Client: What is the starting design, and how does it sit? The target is a PemK family transcriptional regulator from Bacillaceae, and the binder is an antibody Fv.

Target: MIKTVKRGEVYLANMDTDVQGVLIVQNNRGNLFSPTTIVLEIKDTKIDYFSLRTIDKSRLIKRVGQLSTYQMQQVSENMTAVILGVREPALV

Starting design: VH: QVQLVQSGPEVKKPGASVKVSCKASGYTFTNYSISWVRQAPGQGLEWLGWISSSSGDTNYAQKFQGRVTMTTDTSTSTASMELRSLRSDDTAVYYCARLDFNSGLDIEHGGSGGMAPWGQGTLVTVSS VL: DIQMTQSPVSLSASVGDRVTITCRASQSIYDGLNWYQQKPGRAPKLLIYYADLLQTGGPSRFSGRGSETEFSLTISSLQPEDFATYYCQQSYSLPFTFGQGTKLEIK

In silico complex, binder last:
Amino acid sequence: MIKTVKRGEVYLANMDTDVQGVLIVQNNRGNLFSPTTIVLEIKDTKIDYFSLRTIDKSRLIKRVGQLSTYQMQQVSENMTAVILGVREPALV
Amino acid sequence: QVQLVQSGPEVKKPGASVKVSCKASGYTFTNYSISWVRQAPGQGLEWLGWISSSSGDTNYAQKFQGRVTMTTDTSTSTASMELRSLRSDDTAVYYCARLDFNSGLDIEHGGSGGMAPWGQGTLVTVSS
Amino acid sequence: DIQMTQSPVSLSASVGDRVTITCRASQSIYDGLNWYQQKPGRAPKLLIYYADLLQTGGPSRFSGRGSETEFSLTISSLQPEDFATYYCQQSYSLPFTFGQGTKLEIK
Repeated sequence: MIKTVKRGEVYLANMDTDVQGVLIVQNNRGNLFSPTTIVLEIKDTKIDYFSLRTIDKSRLIKRVGQLSTYQMQQVSENMTAVILGVREPALV
Repeated sequence: QVQLVQSGPEVKKPGASVKVSCKASGYTFTNYSISWVRQAPGQGLEWLGWISSSSGDTNYAQKFQGRVTMTTDTSTSTASMELRSLRSDDTAVYYCARLDFNSGLDIEHGGSGGMAPWGQGTLVTVSS
Repeated sequence: DIQMTQSPVSLSASVGDRVTITCRASQSIYDGLNWYQQKPGRAPKLLIYYADLLQTGGPSRFSGRGSETEFSLTISSLQPEDFATYYCQQSYSLPFTFGQGTKLEIK
């Protein structure tokens, strides 16, 4: 039973009809106090920035990895561009 | 029903090439990578490589680098593997298999999961 | 390349027995280990992934344990349909590599 998650961790999760990999992107204050977390799905070697989901932590099966601080800076930049529309990627 | 269905058996001469196809159904093809694994008669399993169904990026086992080409056709949900310059020790059953989870990263950063489902296998026989 | 060594190579057992098959990696693979079952003339079937996770729809009598270099697959009460060859496979680094297999036969 997974009770505490951290931003940057990679989990296997029960999603809808199958098990998928997810990256935790919710901040750690939210992760500490909420029964839910916010994830990006990992599909076929890539983080899918269009598959942002809020899920109940009970869907998390197993922690399988953690991105570095440097890798998470890249994720944050991509989320800013794709989800918030602040800076758009060149030639998207 | 998640399913991988492969092309039929092949008989080839040394020096020839063979192309094995693998048609996926029952899932979103571009959400998963496809691995290729072979099994010589009476022997164990040997991994040849994988291809990302969404990007077409490949990663081949070094033993097969230069002789193998993997491709996908997303319009037909089909993966293909071509093995060139065949030798008698290439005689094997060739399987495609879906890589259930592939982060594209090393194990500490996400790694890869198991392979499921597998195609039914394609016997390739190389003989003079 | 990471060598995977299974033990025993073959095993005879009776229905209802508790059976354990082991797999050793030539270097640490953390929990990046999968187990497959293969019956003659059939494709392998995934049983266990990430060392201890049972594949969806898999029988609960199968369990995996281990980390780093030593892993095991246990069948708690052997059934007639469990007679097959079992392979471990590491997914820690490329190329993916398999153990040589353990053939489980009826006594």

Consultant: All structures and binding outcomes here are computed, not measured. Numbering is sequential along each chain. VH S33, S52, S53 and S54 hydrogen-bond to D44 in a target loop, while VH F101 lies against the target's L12, G21, I42 and V64. VL D31 and D52 form salt bridges with target K62.

Client: After VL Y50→D, is the binder predicted to attach better?

Consultant: No, far less well, and it has no reliable pose. This CDR-L2 tyrosine covers the target's strand residues L12, K62 and V64, with a backbone hydrogen bond to K62. A short, charged aspartate probably cannot cover that largely nonpolar surface.

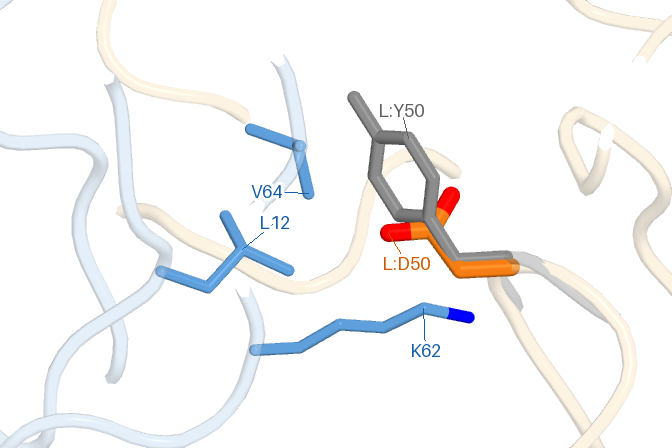
VL Y50→D, laid onto the earlier pose by target L12, K62 and V64, with the old side chain gray, the new one orange and target residues blue. In every panel, a dashed line is a polar contact in that particular model; the discussion ignores those that don't recur across predictions.

Client: Is it true that VH L105→M/VL Y50→A is predicted to bind more poorly than the current lead?

Consultant: Yes, much more poorly, with no dependable placement. VH L105 only grazes target L67 and Q71, so losing the VL tyrosine ring is the likelier cause, though neither edit is isolated.

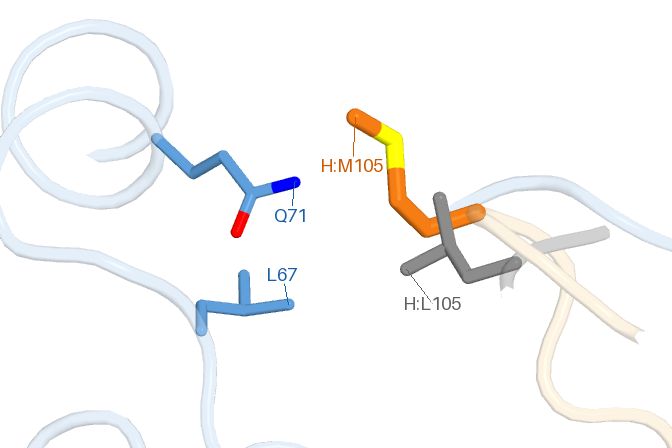
VH L105→M, laid onto the earlier pose by target L67 and Q71.

Client: Does VH S54→Y/VL Y49→F give better predicted affinity?

Consultant: No, poorer, and the pose is uncertain. VH S54 in CDR-H2 hydrogen-bonds to target D44, where a bulky ring may not fit. The framework residue VL Y49, which rests against target L12, also loses its hydroxyl.

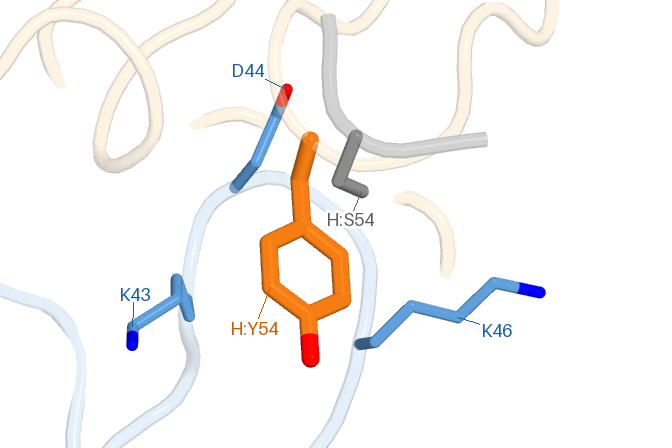
VH S54→Y near target K43, D44 and K46.

Client: Does VH N102→W/VH G110→A make it a weaker binder in the predictions?

Consultant: Yes, far weaker, without a settled pose. In CDR-H3, VH N102 meets target T45 backbone to backbone, and VH G110 skims target V64. Tryptophan may crowd the site, or losing glycine may restrict the loop.

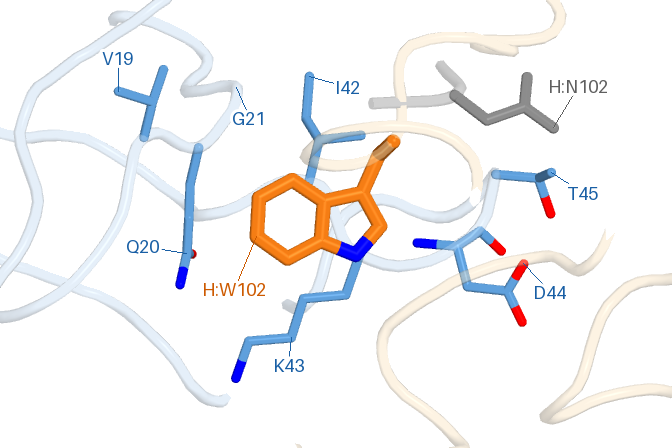
VH N102→W, laid onto the earlier pose by target V19 to G21 and I42 to T45.

Client: Describe the change in predicted affinity from VH N31→Q/VH G110→L.

Consultant: It falls steeply, and no trustworthy pose emerges. VH N31 in CDR-H1 lies against target K43 and hydrogen-bonds to the D44 backbone. Both replacements of VH G110 fare badly, suggesting a need for glycine, but each has a companion edit.

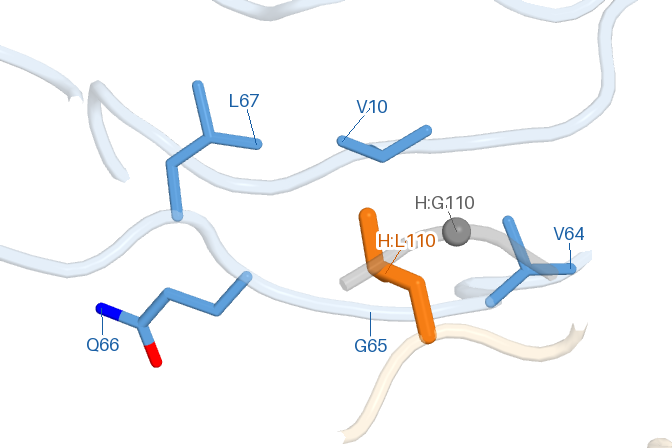
VH G110→L near target V10 and V64 to L67.

Client: Does VH Y32→I/VH L105→V damage the modelled interface?

Consultant: Yes, binding likely suffers badly, and the placement is unresolved. Isoleucine cannot reproduce the hydrogen bond from VH Y32 to target D18, while valine shortens a side chain that only just reaches the target.

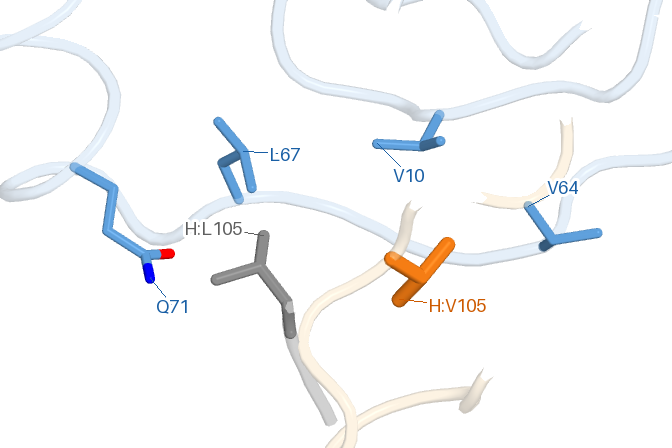
VH L105→V, laid onto the earlier pose by target V10, V64, L67 and Q71.

Client: After VH D106→N, is the binder predicted to attach better?

Consultant: Yes, it attaches better in the model and becomes the current lead. Neither residue makes a lasting target contact, so contacts do not explain the gain. Removing a negative charge may help CDR-H3 indirectly.

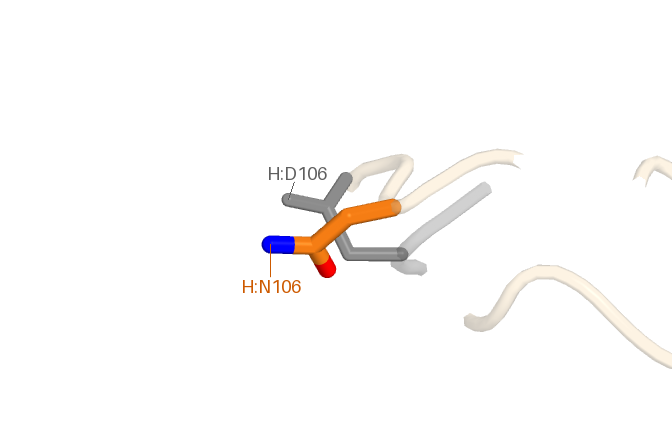
VH D106→N, with no target residue close enough to be drawn.

Client: Is VH N31→D/VH D100→I expected to bind more poorly than the current lead?

Consultant: No, more strongly, and both edits carry forward. VH D31 keeps the contacts with target K43 and D44, and its charge may suit the lysine. VH I100 brushes target V19, where the aspartate had no steady contact.

CDR-H3 also rearranges. VH R98 gains a salt bridge with target D18, VH N106 gains a backbone hydrogen bond to target Q71, and VH I107 shifts from target V64 to L67. VH L105 and E108 lose contact with target L67 and G65, respectively. Neither edit can be credited alone.

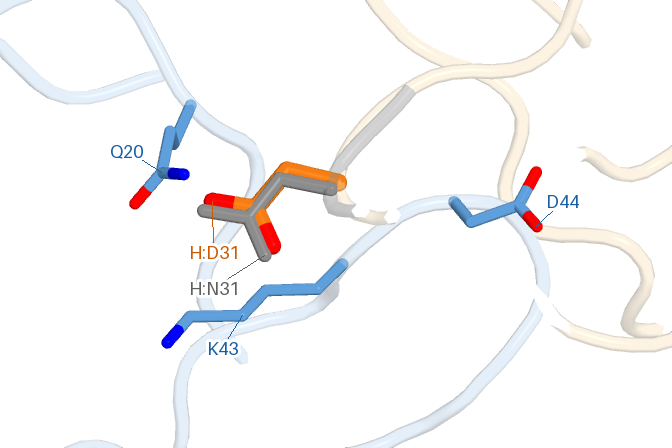
VH N31→D near target Q20, K43 and D44.

Client: Does VH R98→G/VL Y49→R give better predicted affinity than the current lead?

Consultant: No, far poorer, with no credible pose. Glycine removes the salt bridge to target D18, and arginine puts a charge where a ring met the nonpolar target L12. Either could be costly.

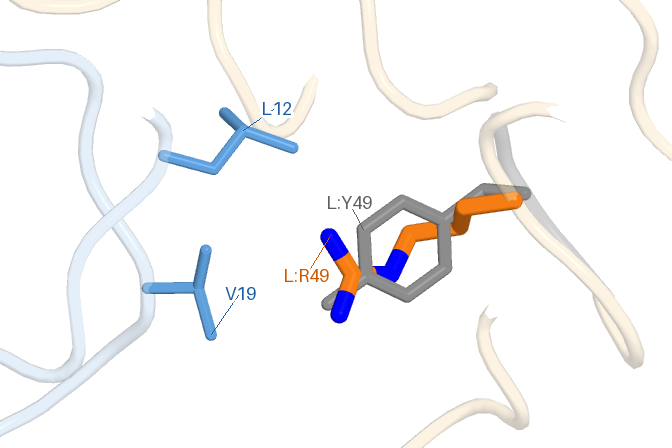
VL Y49→R, laid onto the earlier pose by target L12 and V19.

Client: Does VH D31→N/VL Y50→R weaken predicted binding?

Consultant: Yes, greatly. The restored VH N31 makes the same contacts as the aspartate. VL R50 retains the backbone hydrogen bond to target K62 and still touches V64, but loses L12. With the aspartate and alanine results, this suggests that VL position 50 needs its ring.

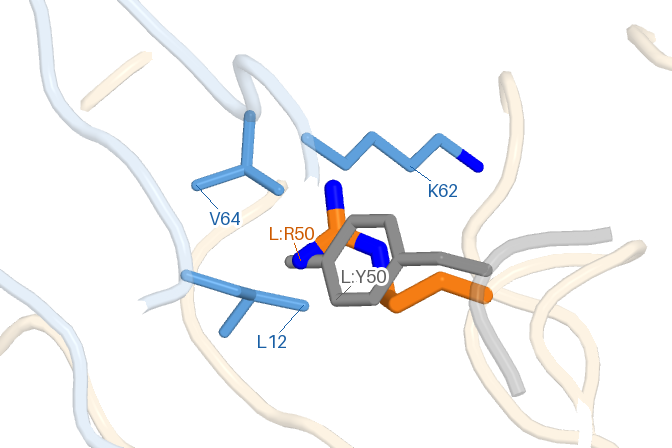
VL Y50→R near target L12, K62 and V64.

Client: What happens to predicted affinity with VH Y32→D/VH S54→E?

Consultant: It falls. In the current lead, VH Y32 lightly touches target D18, V19, Q20 and D44. Aspartate brings a like charge close to D18, which probably repels it. VH E54 keeps only the backbone hydrogen bond to target D44, and VH S33 loses its own backbone bond there. New VH L105 contacts with target T45 and Q71 apparently do not compensate.

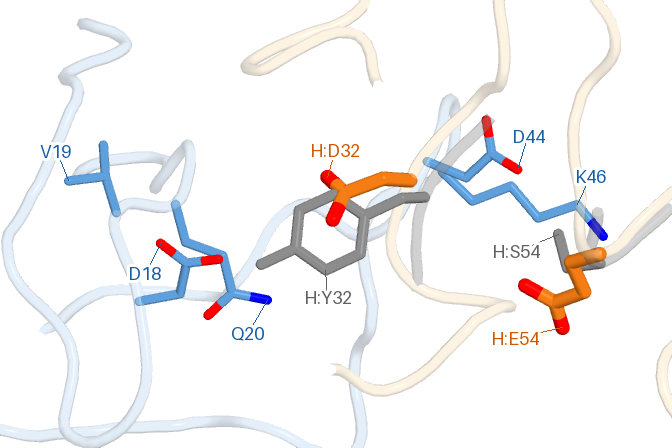
VH Y32→D/VH S54→E near target D18, V19, Q20, D44 and K46.

Client: Does VH Y32→G/VH S103→T damage the modelled interface?

Consultant: Yes, binding likely suffers heavily. VH G32 retains only a faint touch on target D44, and VH T103 loses serine's slight contact with target T45. These contacts are too light to explain so large a drop, though glycine may loosen CDR-H1.

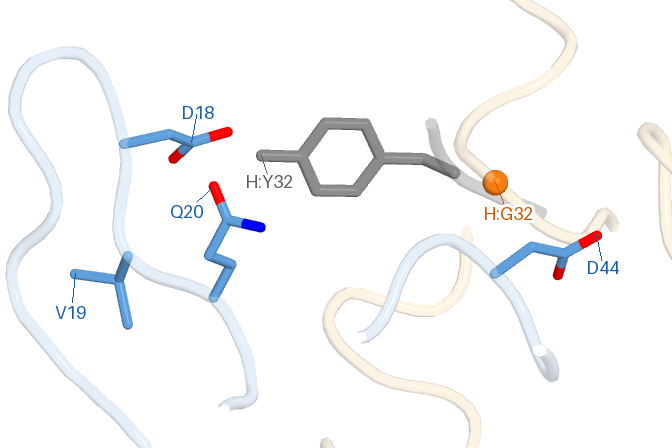
VH Y32→G near target D18, V19, Q20 and D44.

Client: After VH Y32→H/VH S33→H, is the binder predicted to attach better?

Consultant: No, far less well. VH H32 no longer reaches target D18 or V19. VH H33 preserves the hydrogen bonds to target D44, but VH S53 loses its bond there and VH W50 leaves target T45. The larger residue at 33 may displace its neighbours.

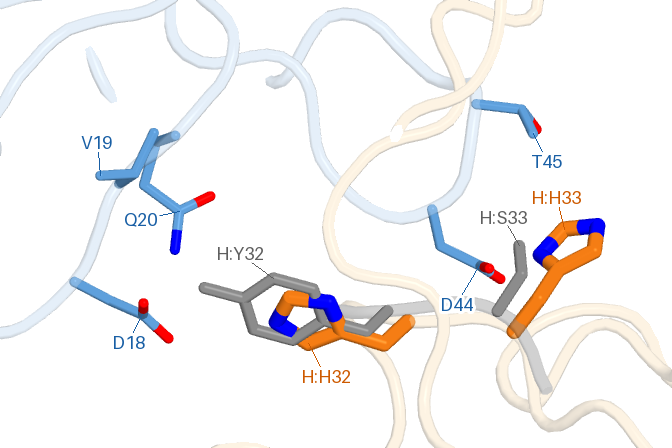
VH Y32→H/VH S33→H near target D18, V19, Q20, D44 and T45.

Client: Is VH S33→L/VH S103→R expected to bind more poorly than the current lead?

Consultant: Yes, much more poorly. VH L33 presses against target D44 and T45 without serine's hydrogen bonds, a likely poor trade beside a carboxylate. VH W50 again loses target T45, and VH R103 only grazes target V64, in place of T45.

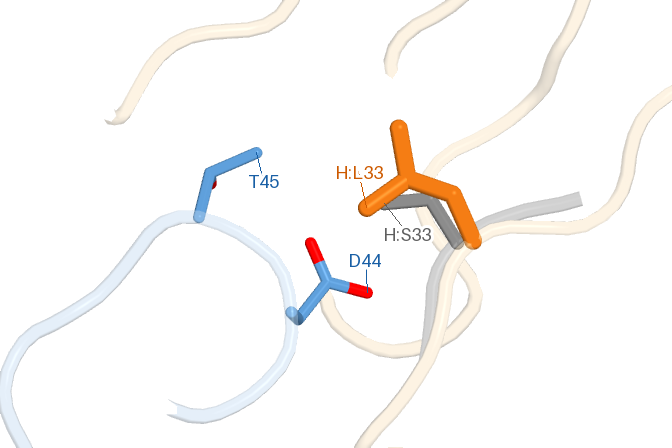
VH S33→L near target D44 and T45.

Client: Does VH Y32→R/VH S55→D give better predicted affinity than the current lead?

Consultant: Yes, better, and both edits are kept. VH R32 turns light contacts into a salt bridge with target D18 and hydrogen bonds to Q20 and the V19 backbone. VH D55 forms a salt bridge with target K46, which serine hardly reached. These complementary charges plausibly outweigh the lost VH N106 bond to target Q71 and the move of VH I107 from target L67 to G65, although their separate contributions are unknown.

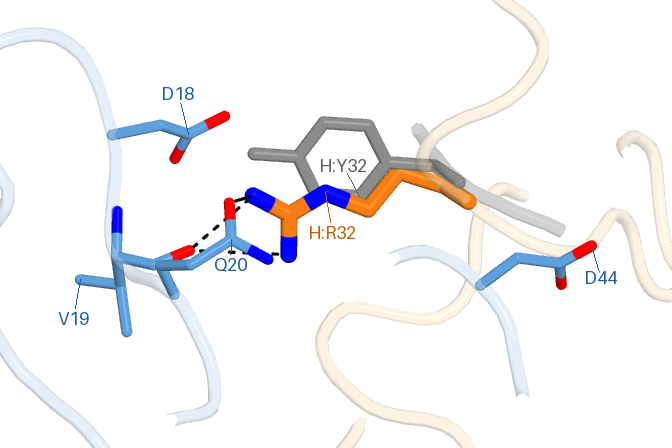
VH Y32→R near target D18, V19, Q20 and D44.

Client: Which design is best overall?

Consultant: That candidate, carrying VH N31→D/Y32→R/S55→D/D100→I/D106→N with VL unchanged. It is predicted to bind far better than the start, and its interface is modelled with confidence.

Final design: VH: QVQLVQSGPEVKKPGASVKVSCKASGYTFTDRSISWVRQAPGQGLEWLGWISSSDGDTNYAQKFQGRVTMTTDTSTSTASMELRSLRSDDTAVYYCARLIFNSGLNIEHGGSGGMAPWGQGTLVTVSS VL: DIQMTQSPVSLSASVGDRVTITCRASQSIYDGLNWYQQKPGRAPKLLIYYADLLQTGGPSRFSGRGSETEFSLTISSLQPEDFATYYCQQSYSLPFTFGQGTKLEIK

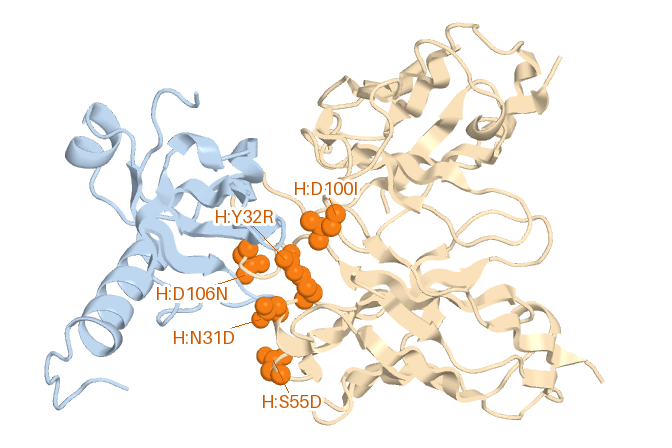
The whole final complex, with the target pale blue, the binder pale orange and side chains that differ from the start as orange spheres.

Client: What does this target want from a binder?

Consultant: The predictions favor small hydrogen-bonding residues around target D44, namely VH S33, S52, S53 and S54. They also favor complementary charges: VH R32 and R98 for target D18, VH D55 for target K46, and VL D31 and D52 for target K62.

The target's nonpolar strand surface appears to suit rings and hydrophobic side chains. VH F101 and VL Y50 cover target L12 and V64, helped at L12 by VL Y49, while VH L105 meets target I42 and VH I107 meets target V10.

The predictions argue against replacing VL Y50 with a small or charged residue, putting an acid beside target D18, enlarging VH S33 or S54, and substituting VH G110. Except for VL Y50→D, those warnings rest on paired edits, so they are less certain for any one position.